Mutations at the interface of a minibinder with profilin

The binder covers a surface of profilin from the Elliptochloris clade made of several strands, a short helix with an acidic side chain, and a largely nonpolar loop leading into another helix. It is a 73-residue minibinder with three helices and a trailing loop. All structures and binding effects described here are computed, and none is measured.

Target sequence: MAEPSEQIGTTESSTNSTVAAGAQQKLSDCSRVLVFDSSGHVLHSTFVVRRDELPALASCVGDRDTAVRNGLVVEGQHFEVHRHHPPLVYGRGSLGLAPEFSEGAAVCAVDRGPAGLPVYAIVTYRMPHVSARVVPLLQEFCREYLQG

Starting binder sequence: QEAEEELERLKEEFYKLASEIPKSDNWKEIERKLQEVFKKKRKLLKKMGNGDKKKKVERAFYEAMTDYYFDDQ

Co-folded model of the target and the binder:
Amino acid sequence: MAEPSEQIGTTESSTNSTVAAGAQQKLSDCSRVLVFDSSGHVLHSTFVVRRDELPALASCVGDRDTAVRNGLVVEGQHFEVHRHHPPLVYGRGSLGLAPEFSEGAAVCAVDRGPAGLPVYAIVTYRMPHVSARVVPLLQEFCREYLQG
Amino acid sequence: QEAEEELERLKEEFYKLASEIPKSDNWKEIERKLQEVFKKKRKLLKKMGNGDKKKKVERAFYEAMTDYYFDDQ
């Protein structure tokens, strides 16, 4: 009986693995991370994705008035939009909690991702991690791991 | 009481600390200082009565947490 062979991962089947490794390197302090493309394919997620939320997250960077009016929704949680500076949109939710217990959210868009489609990365984060550090890290993550 | 003035100084300290994070290799220490600001805020708010004043202070900090971090400092 031959011993079971070790499995060796391949780099071509592992675009999602590369994205996940980048998120672990750059975004490990975030509470939630989601990366998806404009066709609705999820490249990486740390939570169970609610697919009906994806269209608004994809469109928020290009539609300031709707993003500011409606905010962002992630896992059914609403976040006010406080800054709209393409390719970034970010703000804060958890209005029922004291501010230091509230959660921030940020979206960064990439015009052309690994499959040639627009890609969107979303993070949420809590104290002690603040937007001044997390949002630049999100932007660096998008540049380093999501450009096609 | 002067709790309201001290809360305004704490908000100003928050903005100062947040502005330093992008410029500093020591951002973890700055994040720890932000936690201290919020501990002081909570202690001061306990000294205030319930009502609109506490809600206004909390809203001001809520907005401050996103205001000052990405306008190309």

Mutated residues always belong to the binder, and their contact partners to profilin. Each mutant is made from and compared with the running best, initially the starting design.

The first mutant is Ile21Phe/Glu31Gln/Phe61Trp. Ile21 lies against Ala132 and Arg133, and Phe61 against Pro99, while Glu31 touches Pro128, hydrogen-bonds to His129 and forms a salt bridge with Arg133. Predicted affinity falls sharply, and no reliable pose emerges. Added bulk or the lost charge could be responsible.

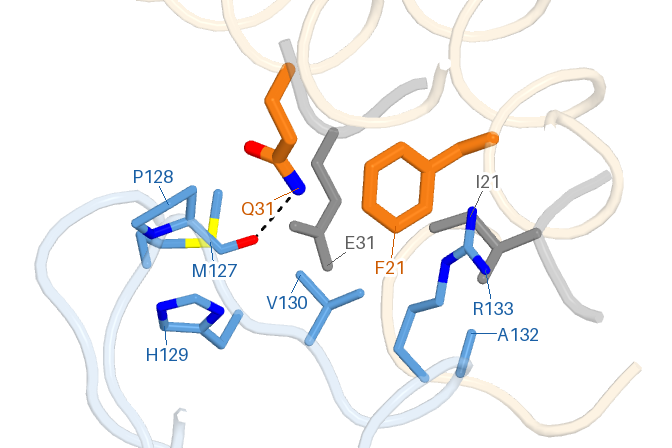
Glu31Gln and Ile21Phe near target Pro128, His129, Ala132 and Arg133, with old side chains gray, new ones orange and target residues blue. In every panel, a dashed line is a polar contact in that particular model; the text goes by what most predictions agree on, which may be fewer bonds.

Phe38Gln replaces a second-helix ring that rests on Glu100 and Met127. The result is a large predicted loss, with no dependable placement of the binder. This position probably needs a nonpolar side chain.

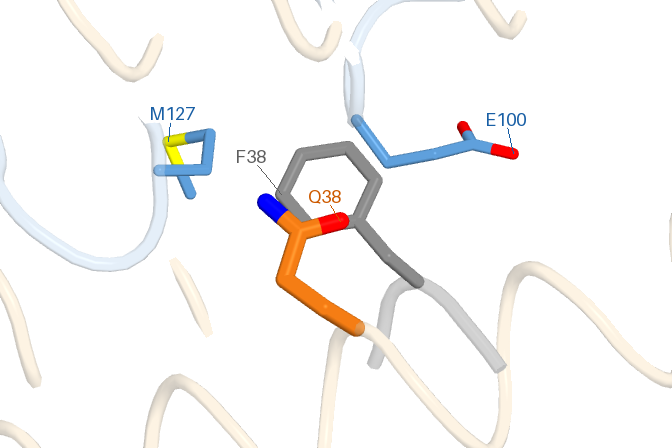
Phe38Gln beside target Glu100 and Met127.

Trp27Tyr/Phe38Met changes the same ring along with Trp27, which leans on Arg133 from the same helix. This mutant is predicted to bind better and becomes the running best. Tyr27 keeps the Arg133 contact and adds a hydrogen bond to it, while Met38 fits against Pro99 and Glu100. Elsewhere, binder Met65 gains a backbone hydrogen bond with Ser131. The new hydroxyl, the flexible methionine or both may help.

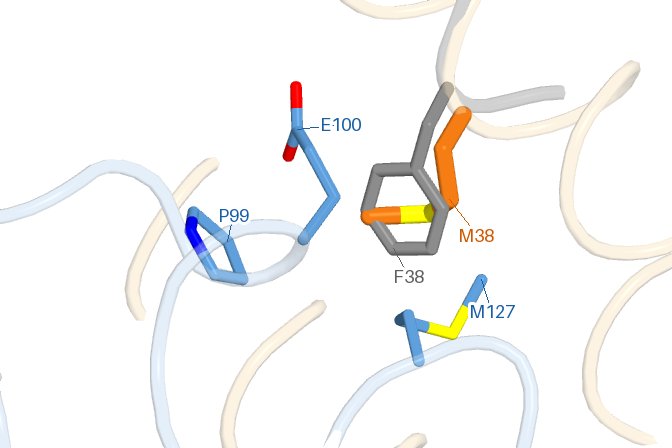
Phe38Met with target Pro99, Glu100 and Met127.

In Ala18Leu/Gln35Ile/Met38Ile, the first-helix Ala18 only grazes Ala132, the second-helix Gln35 touches Pro128, and Met38 meets Pro99 and Glu100. Predicted binding is weaker. Leu18 reaches Val130 and Ala132 and Ile35 stays on Pro128, but Ile38 loses Pro99. Branched isoleucine may fit less well than methionine, though its effect is not isolated.

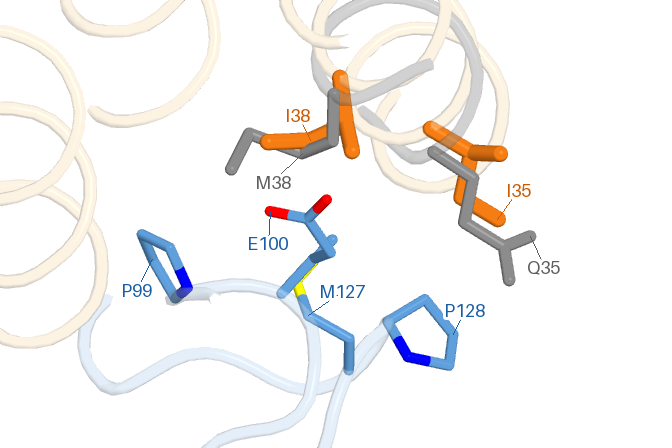
Met38Ile and Gln35Ile with target Pro99, Glu100, Met127 and Pro128.

Glu31Leu alters only the glutamate facing Pro128, His129 and Arg133. It comes out behind in the prediction. Leucine still touches Pro128 but forms neither the hydrogen bond nor the salt bridge, suggesting that polar contacts matter here.

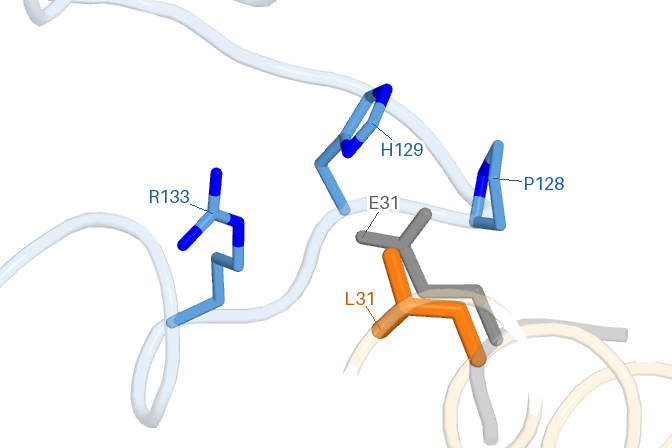
Glu31Leu beside target Pro128, His129 and Arg133.

Phe70Pro lies in the trailing loop, where the phenylalanine of the running best just brushes Ala132. Predicted affinity rises, and the mutation is carried forward. Pro70 settles on the strand residues His85 and Leu88, and binder Ile21 and Pro22 regain contacts with Ala132 present at the start. Proline's rigid ring plausibly steadies the loop against the strands.

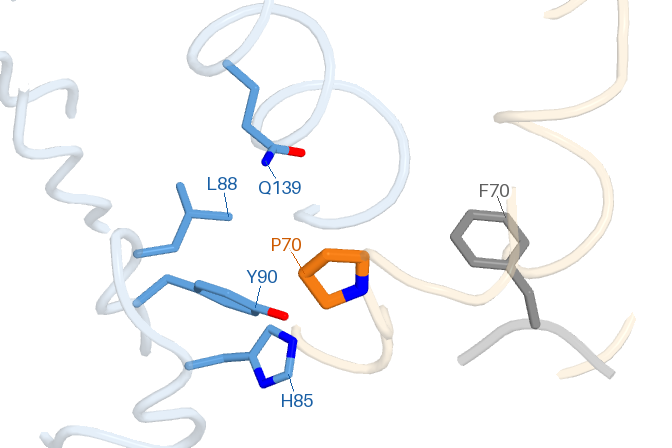
Phe70Pro, with the old binder overlaid on the new pose, near target His85, Leu88, Tyr90 and Gln139.

Glu58Ile replaces a third-helix glutamate that touches Pro99 and sits near the like-charged Glu100. Predicted binding is essentially unchanged, so Glu58 stays. Isoleucine keeps the Pro99 contact, and any relief of repulsion may be offset by packing shifts elsewhere.

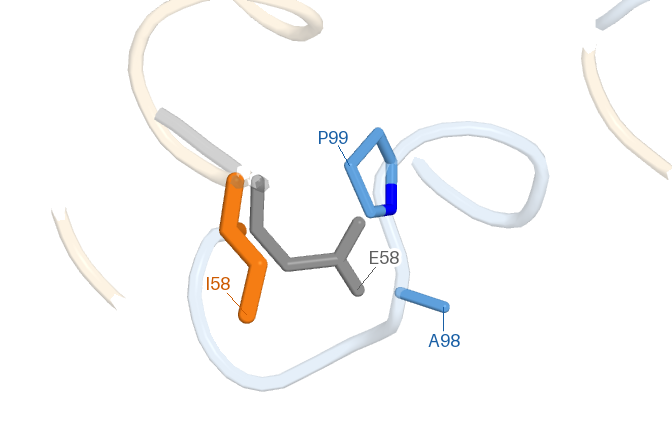
Glu58Ile beside target Ala98 and Pro99.

Leu34Phe/Gln35Tyr/Phe61Asp changes residues in the second and third helices that contact Val130, Pro128 and Pro99, respectively. The mutant is predicted to bind far worse, and its pose is uncertain. The larger rings may crowd the target loop, or aspartate may be ill suited to covering a proline.

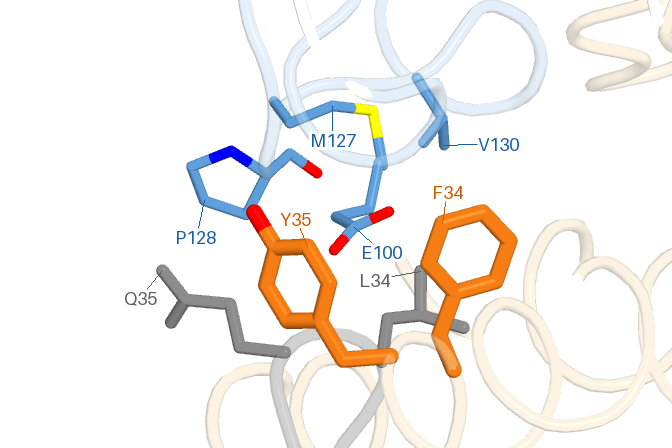
Gln35Tyr and Leu34Phe with target Glu100, Met127, Pro128 and Val130.

Gln35Leu changes just the glutamine on Pro128. The prediction is about level, and the mutation is not kept. Leucine touches Met127 as well as Pro128, but extra nonpolar contact here apparently adds little.

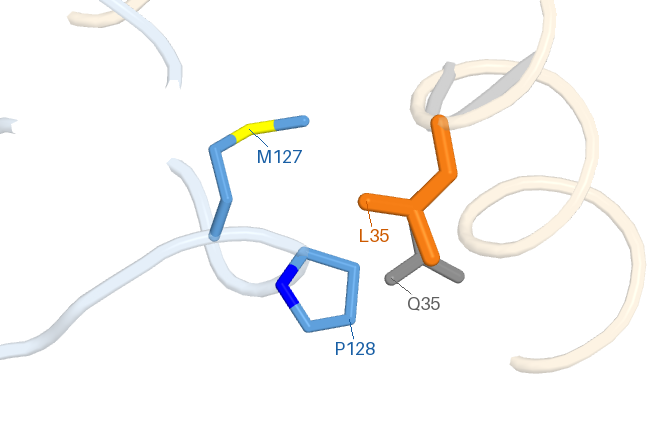
Gln35Leu beside target Met127 and Pro128.

Glu31Val/Met38Gln/Tyr69Phe replaces the glutamate now on Pro128 and His129, the methionine on Pro99 and Glu100, and a loop tyrosine on Arg83. A large predicted loss follows, without a credible bound arrangement. This agrees with the earlier single mutations that put a nonpolar residue at 31 or glutamine at 38, although the three effects cannot be separated.

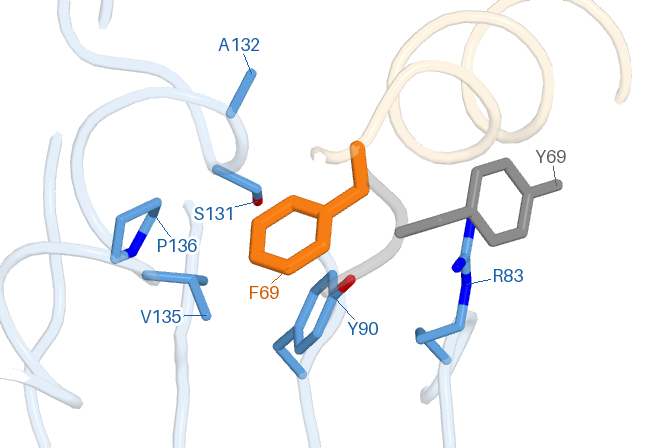
Tyr69Phe with target Arg83, Tyr90, Ser131, Ala132, Val135 and Pro136.

Phe14Ile exchanges a first-helix ring that contacts Val130. Predicted binding is much weaker. Ile14 makes no lasting target contact, and binder Met65 loses its backbone-to-backbone bond with Ser131. The ring may both cover Val130 and support the arrangement of the binder's helices.

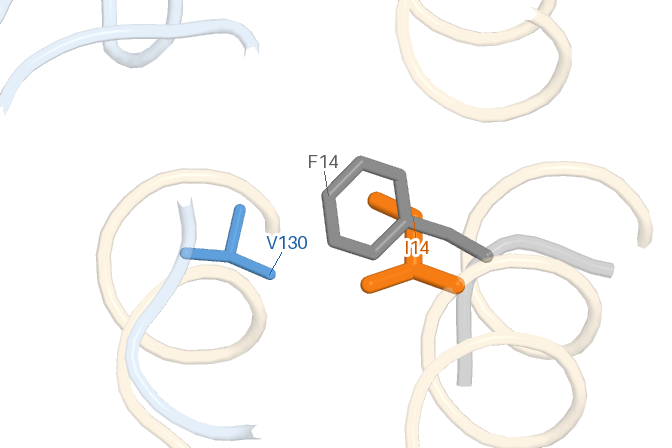
Phe14Ile beside target Val130.

Tyr62Phe/Thr66Ser/Tyr69Asp spans the third helix and the loop. Tyr62 lies among Arg92, Leu95, Pro99 and Ser102 and hydrogen-bonds to the backbone of Ser94, Leu95 and Leu97. Thr66 bonds to His82 and touches Tyr90, and Tyr69 rests on Arg83. The mutant comes out ahead in the prediction and becomes the running best. Phe62 gives up those hydrogen bonds but nestles among His82, Arg92, Gly93, Ser94, Pro99 and Ser102. Ser66 retains the His82 bond, Asp69 forms a salt bridge with Arg83 as binder Asp67 loses one, and binder Asp71 gains a hydrogen bond to His85. Better ring packing or better charge pairing could explain the gain.

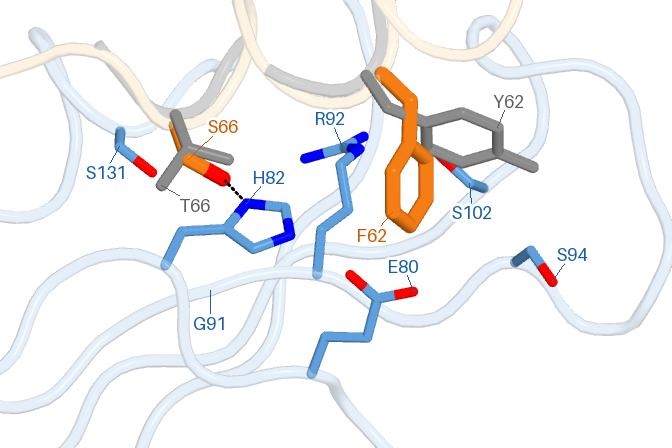
Tyr62Phe and Thr66Ser with target residues including His82, Arg92, Ser94 and Ser102.

Ile21Trp enlarges the first-helix residue against Ala132 and Arg133. Predicted affinity falls steeply, and the binder has no well-defined position. As with the earlier mutant containing Phe21, there may be too little room for an aromatic ring.

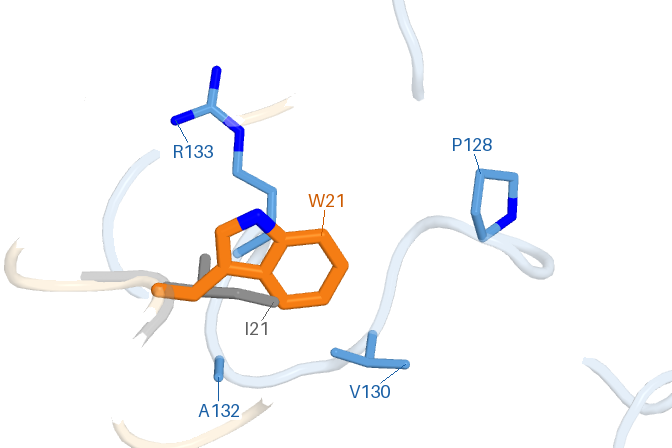
Ile21Trp, overlaid on the earlier pose, near target Pro128, Val130, Ala132 and Arg133.

Arg59Tyr replaces a third-helix arginine that forms a salt bridge with Glu80. Predicted affinity holds roughly steady, and Arg59 is retained. Tyrosine lies against Glu80 and hydrogen-bonds to it, which probably compensates for the charge pair.

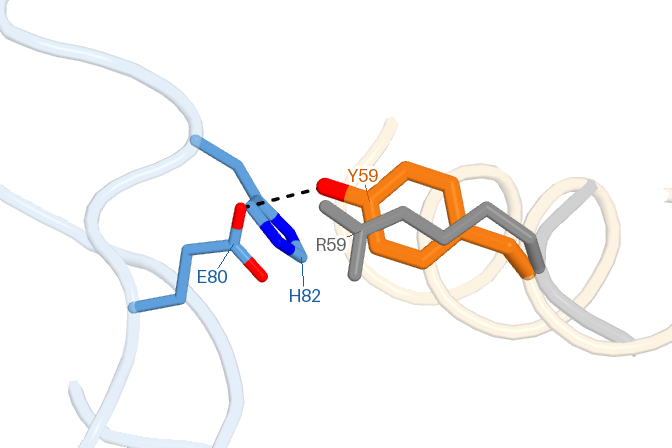
Arg59Tyr beside target Glu80 and His82.

Glu31Trp/Leu34Trp/Met65Trp changes the glutamate on Pro128 and His129, the leucine on Val130, and a third-helix methionine surrounded by Arg92, Pro99, Glu100, Met127 and Val130. The mutant comes out far behind in the prediction, with no trustworthy pose. Three tryptophans likely overfill this part of the interface.

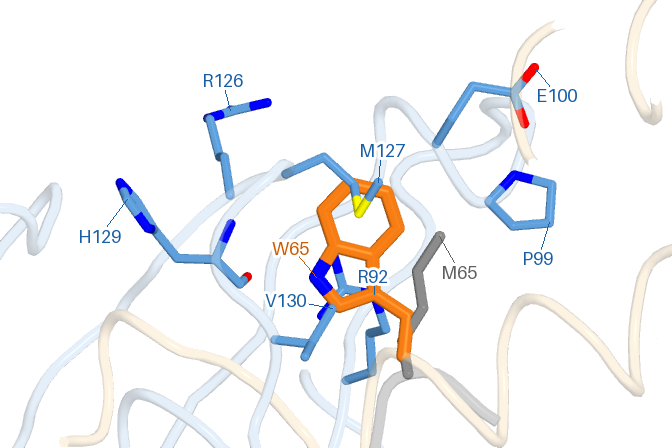
Met65Trp, overlaid on the earlier pose, among target Arg92, Pro99, Glu100, Met127 and Val130.

Pro22Arg/Glu31Asp replaces a first-helix proline on Ala132 and shortens the glutamate that reaches Pro128 and His129. The predicted loss is large. The binder adopts a different pose, in which Arg22 has no stable partner and Asp31 bonds to the backbone of Gly96 and Leu97. Either mutation could have disfavored the original arrangement.

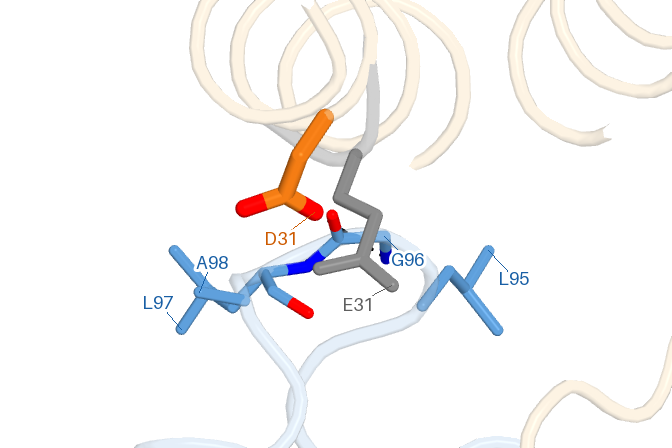
Glu31Asp, with the old binder overlaid on the new pose, near target Leu95, Gly96, Leu97 and Ala98.

Tyr68Leu/Pro70Ser alters the trailing loop. Tyr68 contacts Tyr90, Ser131, Ala132, Val135 and Pro136 and bonds through its backbone to Arg83 and Tyr90, while Pro70 covers His85, Leu88 and Tyr90. Predicted binding is far weaker. Leu68 merely skims Ser131 and Ser70 hardly reaches Arg83, suggesting that one or both original rings anchor the loop.

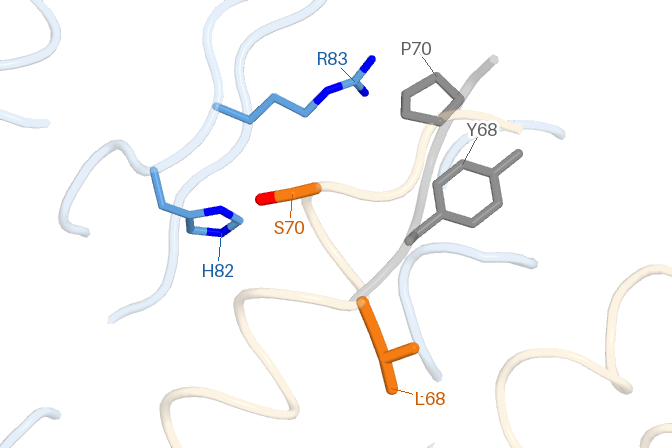
Tyr68Leu and Pro70Ser, with the old binder overlaid on the new pose, near target His82 and Arg83.

The best design overall carries Trp27Tyr/Phe38Met/Tyr62Phe/Thr66Ser/Tyr69Asp/Phe70Pro. It is predicted to bind far better than the starting design, and its interface is modelled with confidence.

Final binder sequence: QEAEEELERLKEEFYKLASEIPKSDNYKEIERKLQEVMKKKRKLLKKMGNGDKKKKVERAFFEAMSDYDPDDQ

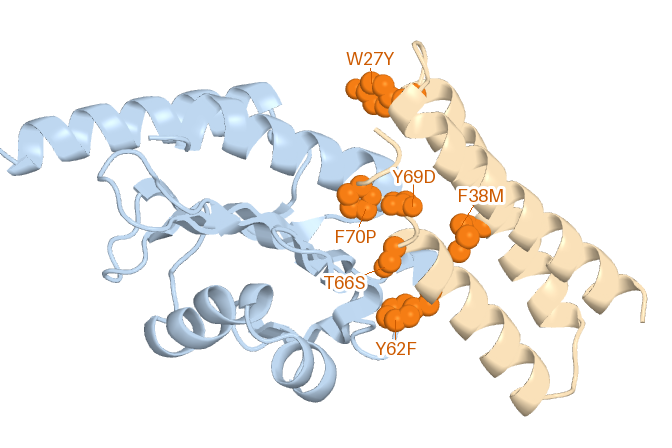
The final complex, with profilin pale blue, the binder pale orange and side chains that differ from the start as orange spheres.

Against this target, the predictions favor a closely fitted nonpolar center, with binder Phe14, Leu34, Met38, Phe61, Phe62 and Met65 covering the region around target Pro99, Met127 and Val130. They also favor compact Ile21 and Pro22 against target Ala132, and a loop held by Tyr68 and Pro70 near target Tyr90. Around these, the preferred design pairs polar binder side chains with target partners: Tyr27 with Arg133, Glu31 with His129, Lys41 and Arg42 with Glu100, Ser66 with His82, and Asp69 with Arg83. Several of these residues are tested only in combination, and Lys41 and Arg42 are never varied.

Binder positions 35, 58 and 59 accept the single mutations tried with little predicted effect. The predictions disfavor glutamine at 38, leucine at 31, isoleucine at 14 and tryptophan at 21, as well as combinations that crowd large rings into the center or remove both Tyr68 and Pro70.